Student: What surface does this nanobody cover on its target, an IPExxxVDY family protein from Bacteroidota?

Target sequence: MKLKIDNELLAEEFFEDTLLLGIMASLESHQFVWQVNQSLRFDFRINNEIEIQLTKKNRNYFFSVFEFQEPHKALCYYLYKNQYDGEYLLPEFKHLDYLWLIKGDLPSKEDELALINDIRSLPAVQLVIELNNEKIKNKQHLIL

Starting nanobody: EVQLVESGGGLVQAGGSLRLSCVASGILDDNKAMAWYRQPPGNERDWVATILGSRIAYADSVKGRFTVSRDNAKNTLYLQMNSLEPEDTATYYCWDYREEIWGQGTLVTVSS

Computed backbone of the complex, before any changes:
């Protein structure tokens, strides 16, 4: 019981200062991250010390996370691939290939819309949707 | 506070057409992402289509046969289904990405 309560409190704390975008795109992860970095001037790098592990039916599934810390700002970006080997971080959104989490001193609404439009300009991006990270059933899978 | 009510389902022969409606109790505008999902009997809910502003995306299984549209003045989302196949038999739901809510669903049965 105490551990369950602590997990709920940790989830609420983690998402308190976040925005979450879902992205439908036909680019493979290495191409997508490269396009984001080159075209939008980000510096996403894989963080080898971060790996999300999900266990289902006695099998482990591992999800890498790309990370970019804004210089001189308390603002970090995390990019997740929603699928690994047939399993999903957010199975309710199987059509969303990438999840983009913004955490910290969140952008203004104007800057958020500019980012969304920039991502929409990338090749093969079909949709960019702001998700309600407070109501998502499986949001705990995104906690780092 | 937000409710979604689907209607327009029914029994139709293969090759036929139906138009489903989803009436939202809240404001439905171009900034609100909405989707259609369907749940075949005994199966999980599957994504069908999403609309956000002028952007529309479809599942491969329905491309060219289904069309999503929206009438903001009536707070209504539509799904036009043409060339229906027995595999389209399912309960169809509309979905609001921000509110994370489902409607009650409307049953579509396509007979061979």
């Amino acid at each position: 019981m105490k551990l369950k309560i602590d997990n709920e409190l940790l989830a609420e704390e983690f998402f308190e200062d976040t925005l979450l975008l879902g992205i439908m795109a036909s680019l493979e992860s290495h191409q997508f991250v490269w396009q984001v970095n080159q075209s939008l001037r980000f510096d996403f790098r894989i963080n080898n010390e971060i790996e999300i592990q999900l266990t289902k039916k006695n099998r482990n599934y591992f999800f890498s996370v790309f990370e970019f810390q804004e210089p001189h700002k308390a603002l970090c970006y995390y990019l997740y691939k929603n699928q690994y080997d047939g399993e999903y971080l957010l199975p309710e959104f199987k059509h969303l290939d990438y999840l983009w989490l913004i955490k910290g001193d969140l952008p203004s609404k104007e800057d958020e819309l500019a980012l969304i439009n920039d991502i929409r300009s990338l090749p093969a991006v079909q949709l960019v949707i702001e998700l309600n990270n407070e109501k998502i059933k499986n949001k705990q899978h995104l906690i780092l | 506070e937000v409710q979604l009510v689907e209607s327009g389902g029914g029994l139709v022969q293969a090759g036929g057409s139906l138009r489903l409606s989803c009436v939202a109790s809240g404001i439905l505008d171009d900034n609100k992402a909405m989707a259609w999902y369907r749940q075949p009997p005994g199966n999980e809910r599957d994504w069908v289509a999403t609309i956000l502003g002028s952007r529309i995306a479809y599942a491969d299984s329905v491309k060219g046969r289904f069309t999503v549209s929206r009438d903001n003045a009536k707070n209504t989302l539509y799904l036009q289904m043409n060339s229906l196949e027995p595999e389209d038999t399912a309960t169809y739901y509309c979905w609001d990405y921000r509110e994370e809510i489902w409607g009650q669903g409307t049953l579509v049965t396509v007979s061979s």

Tutor: It covers hydrophobic strand residues, including the target's M24, L127 and I129, bordered by loops carrying F93, H95 and K135 and a helix carrying R120. Numbering runs sequentially along each chain, without an antibody scheme. Structures and outcomes here all come from a prediction model, with nothing measured in a lab.

Student: The first trial is M34Q, in the binder's CDR1. What happens?

Tutor: It is predicted to be helpful, and becomes the running best. Neither side chain keeps a steady hold on the target. The binder's R98 gains packing against the target's N132, but the contacts don't show why.

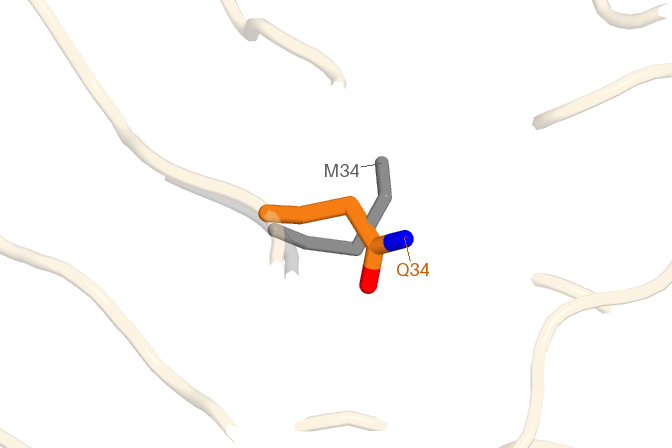
M34Q, with no target residue near enough to draw; close-ups show old side chains gray, new ones orange and target residues blue. These views use one predicted model apiece and draw its polar contacts as dashes; the text goes by what most predictions agree on, which may be fewer bonds.

Student: What about Y97F, in CDR3?

Tutor: By the model, that variant is far less likely to bind. Tyrosine lies against the target's F93, H95 and I129 and hydrogen-bonds to H95. Phenylalanine yields no reliable pose. It lacks only the hydroxyl, so that bond probably matters.

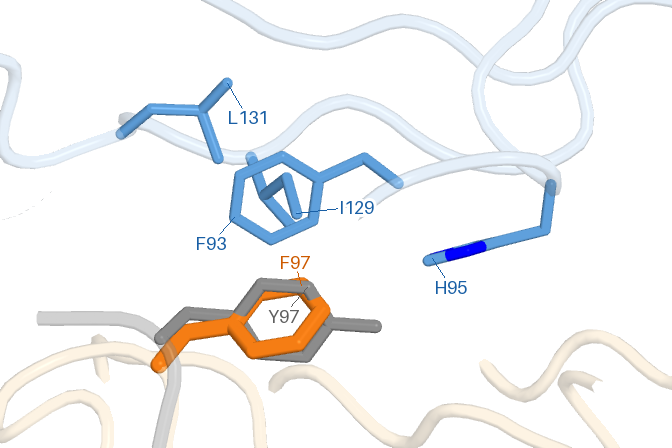
Y97F beside the target's F93, H95, I129 and L131.

Student: And L52S, in CDR2?

Tutor: The swap is predicted to be very harmful. Leucine only grazes the target's R120, V128 and I129, yet with serine the model cannot place the binder confidently. Such light contacts hardly explain it, though a small polar residue might support the loop poorly.

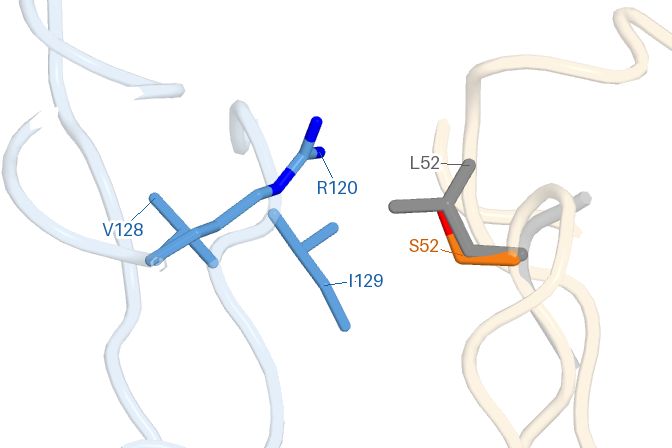
L52S, laid onto the earlier design's pose, near the target's R120, V128 and I129.

Student: Suppose CDR3 takes R98E and E100K together?

Tutor: Binding becomes far less likely, by the model, and no dependable pose emerges. R98 makes a salt bridge with the target's E130, while E100 rests against its K135 and I136. Each reversal could put like charges together, but their effects can't be separated.

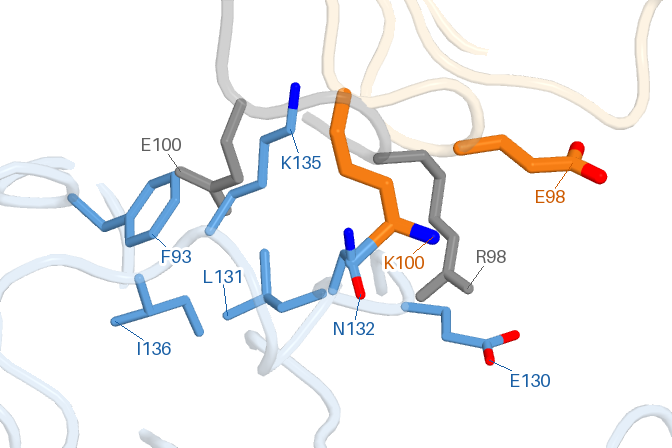
R98E and E100K with the target's F93, E130, L131, N132, K135 and I136.

Student: How does A57R, in CDR2, fare?

Tutor: The prediction is that it is very harmful. Alanine sits against the target's M24 and L127, and arginine leaves the placement uncertain. A long, charged side chain probably fits badly on that hydrophobic patch.

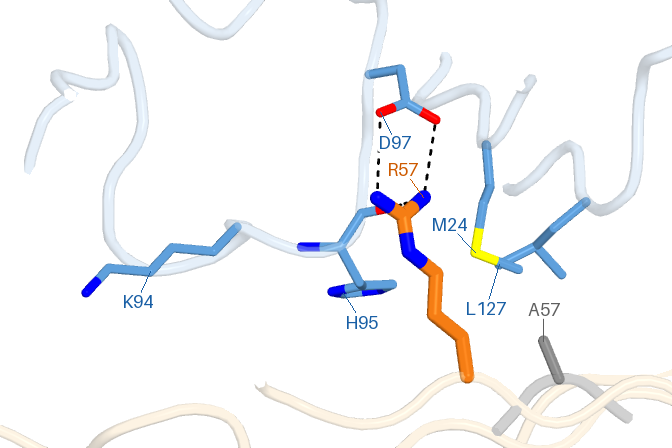
A57R near the target's M24, K94, H95, D97 and L127.

Student: What of A57W with R98T?

Tutor: This pair is also far less likely to bind, by the model, with no trustworthy pose. Tryptophan may crowd alanine's spot by the target's M24 and L127, and threonine cannot reproduce arginine's salt bridge to E130. Either could be responsible.

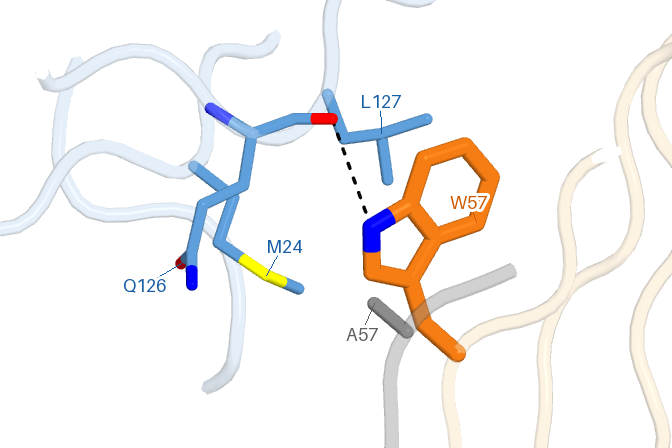
A57W beside the target's M24, Q126 and L127.

Student: And Y97F combined with R98K?

Tutor: Together they are predicted to be very harmful, leaving the pose unresolved. Lysine keeps the positive charge that faced the target's E130, but the hydroxyl at 97 is gone again. Y97F alone is already very damaging, so we learn little about lysine.

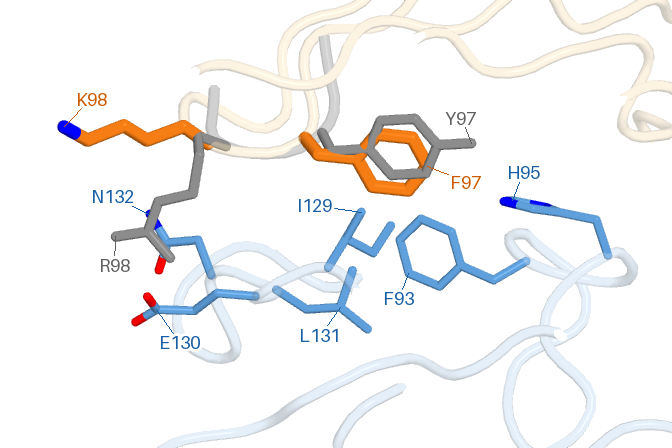
Y97F and R98K among the target's F93, H95, I129, E130, L131 and N132.

Student: What does R98N do by itself?

Tutor: It makes the design less likely to bind, by the model. The backbone hydrogen bond to the target's N132 survives, but the E130 salt bridge, the hydrogen bond to L131's backbone and the packing on N132 disappear. The binder's E100 gains contacts with N132 and I136, apparently too little to compensate. The running best still carries only M34Q.

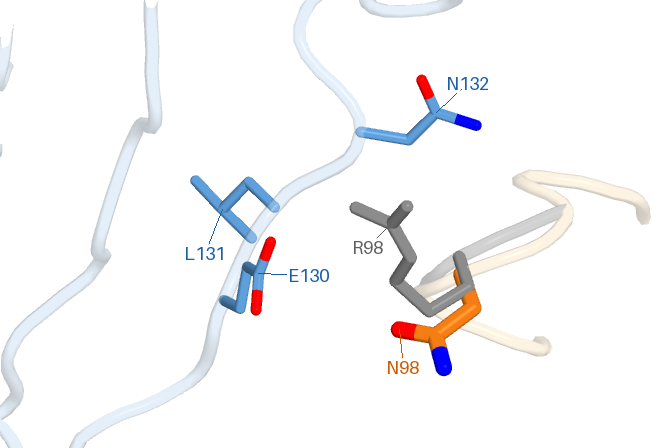
R98N beside the target's E130, L131 and N132.

Student: How about A33W in CDR1 with L52M?

Tutor: The model calls the combination very harmful and settles on no clear pose. Alanine lies against the target's I129, where tryptophan may lack room. Methionine also replaces the lightly touching leucine, though, so neither swap takes the blame alone.

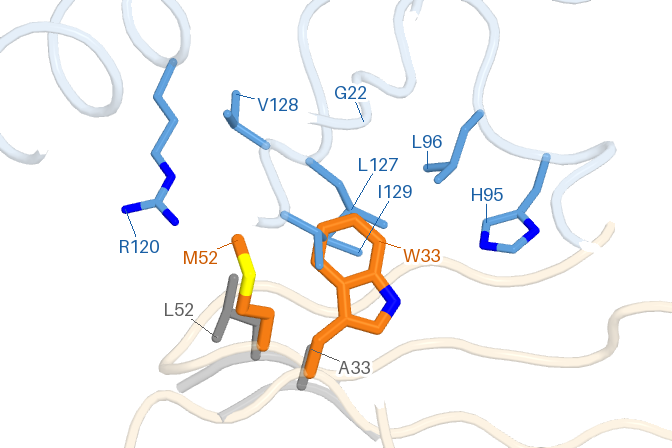
A33W and L52M, laid onto the earlier design's pose, near target residues including H95, R120, L127 and I129.

Student: What comes of L52V with R98W?

Tutor: This design is more likely to bind, by the model, and both swaps join M34Q in the running best. Valine brushes the same target residues as leucine, plus L127. Tryptophan gives up the salt bridge and the bond to L131, but spreads over E130, L131 and N132, keeping the backbone bond to N132. Broad packing may stand in for charge pairing, although the credit can't be divided between the swaps.

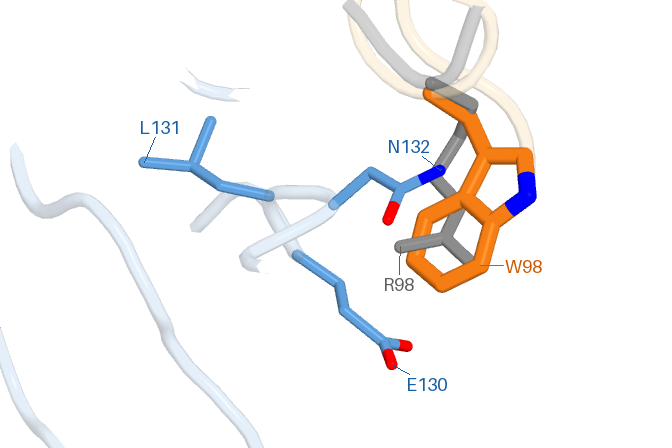
R98W with the target's E130, L131 and N132.

Student: Now Y97H?

Tutor: It is predicted to be very harmful. Histidine still meets the target's F93 and I129, but loses L131 and both the packing and hydrogen bond with H95. Elsewhere, the binder's V52 settles against I129, and its K32 nears the target's like-charged K109. A shorter polar ring apparently cannot match tyrosine's reach.

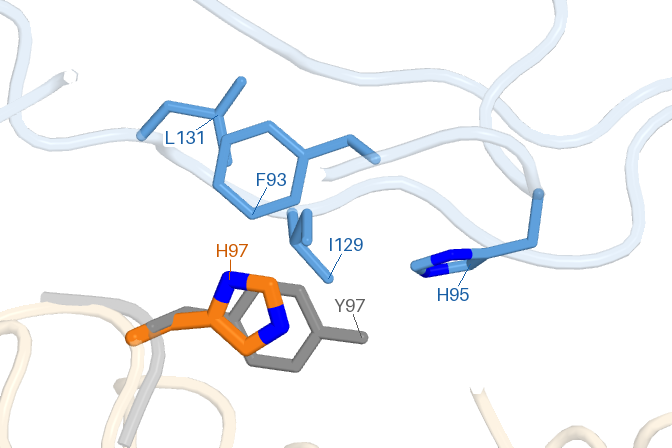
Y97H beside the target's F93, H95, I129 and L131.

Student: And A57L with W98F?

Tutor: By the model, binding is far less likely. Leucine touches the target's Q126 and L127, losing alanine's contact with M24. Phenylalanine retains the N132 contacts but no longer covers E130 or L131. Both losses could contribute.

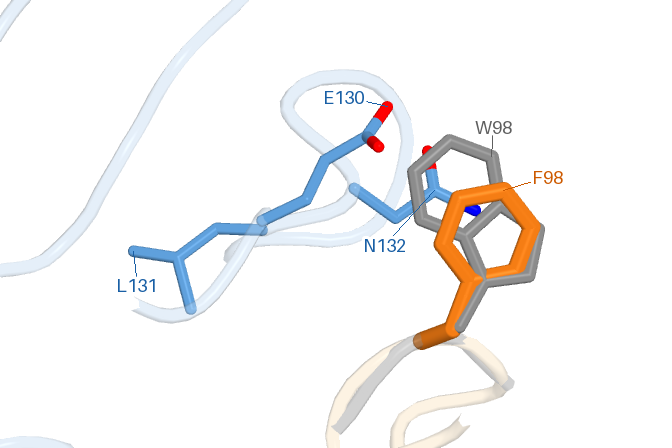
W98F beside the target's E130, L131 and N132.

Student: What does R55W do in CDR2?

Tutor: It is predicted to be harmless, with no clear gain, so it isn't kept. Arginine leans on the target's R120, putting positive charges close together. Tryptophan keeps the packing without the charge, which suggests that relieving repulsion isn't enough.

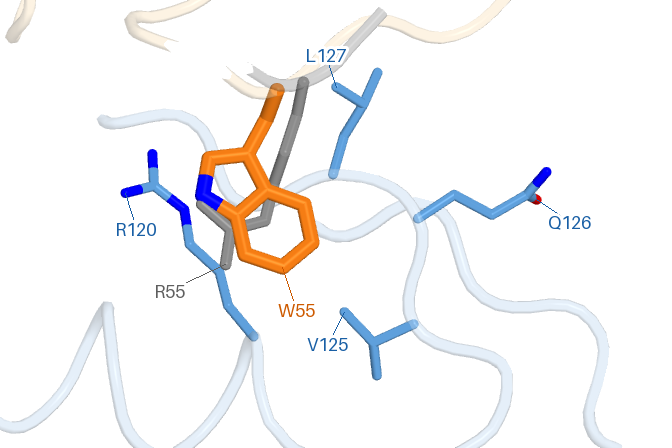
R55W near the target's R120, V125, Q126 and L127.

Student: What about E99D, in CDR3?

Tutor: The variant is about as likely to bind as the running best, by the model, and E99 stays. Both acids form a salt bridge with the target's K135, so this spot seems to tolerate the shorter one.

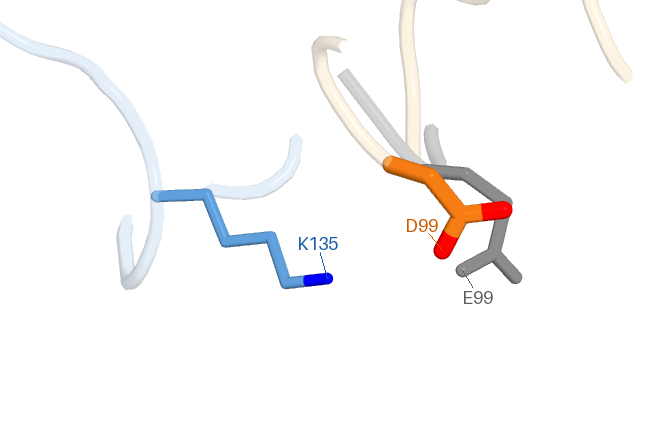
E99D with the target's K135.

Student: And R55K?

Tutor: That swap is predicted to be harmless too, and is not carried forward. Lysine leaves the target's R120 and only skims Q126 and L127. Losing both the repulsion and the packing may roughly cancel out.

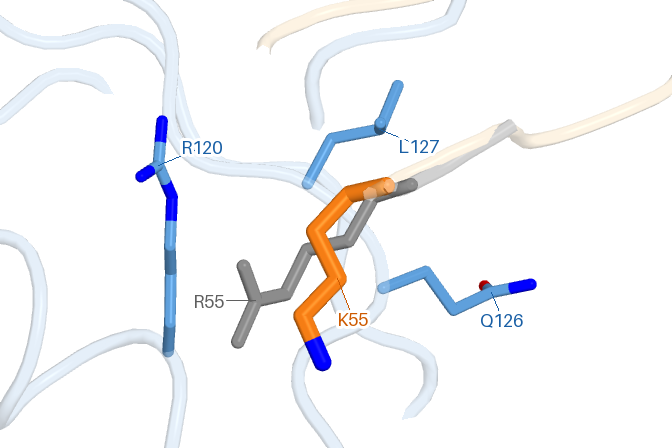
R55K near the target's R120, Q126 and L127.

Student: How does R55Q turn out?

Tutor: It is predicted to be helpful, and enters the running best. Glutamine packs against the target's R120 and L127 and hydrogen-bonds to R120 and the backbone of Q126 and V128, though the binder's framework Y37 loses its bond to E92's backbone. A neutral amide can both donate and accept hydrogen bonds, which probably explains its edge over the other residues tried here.

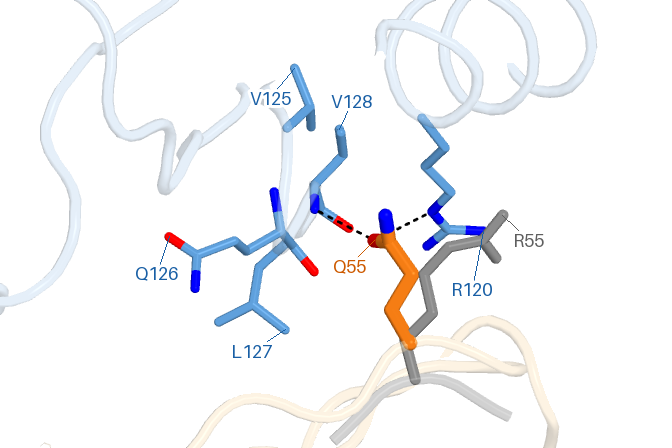
R55Q among the target's R120, V125, Q126, L127 and V128.

Student: Which design is best overall?

Tutor: The one carrying M34Q, L52V, R55Q and R98W. By the model, it is far more likely to bind than the start, and its interface is confidently predicted.

Final nanobody: EVQLVESGGGLVQAGGSLRLSCVASGILDDNKAQAWYRQPPGNERDWVATIVGSQIAYADSVKGRFTVSRDNAKNTLYLQMNSLEPEDTATYYCWDYWEEIWGQGTLVTVSS

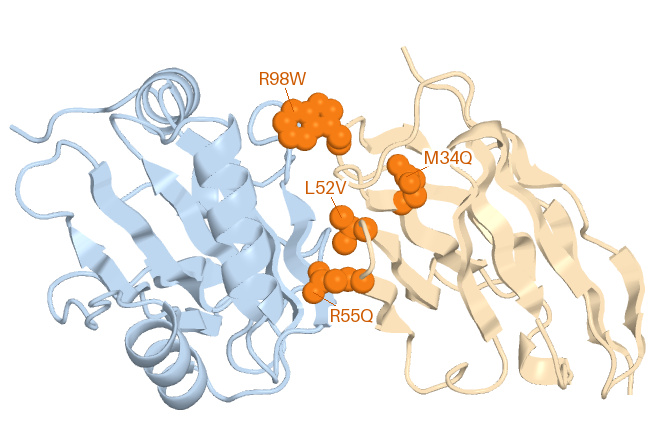
The final complex, with the target pale blue, the binder pale orange and side chains differing from the start as orange spheres.

Student: So what does this target want from a binder?

Tutor: The predictions favor tyrosine at binder position 97, packed among the target's F93, H95 and I129 and hydrogen-bonded to H95. They favor glutamine at 55, facing R120 and the neighboring strand's backbone, and an acid at 99 opposite K135. At 98 they favor tryptophan across E130, L131 and N132, though its gain is seen only alongside valine at 52.

The binder's A33, W47, T50 and A57 cover the hydrophobic strands, while E100 rests on the target's K135 and I136. Keeping 57 small looks safest, and perhaps 33, although apart from A57R the larger residues come paired with other swaps. The predictions argue against phenylalanine or histidine at 97, serine at 52, arginine at 57 and asparagine at 98.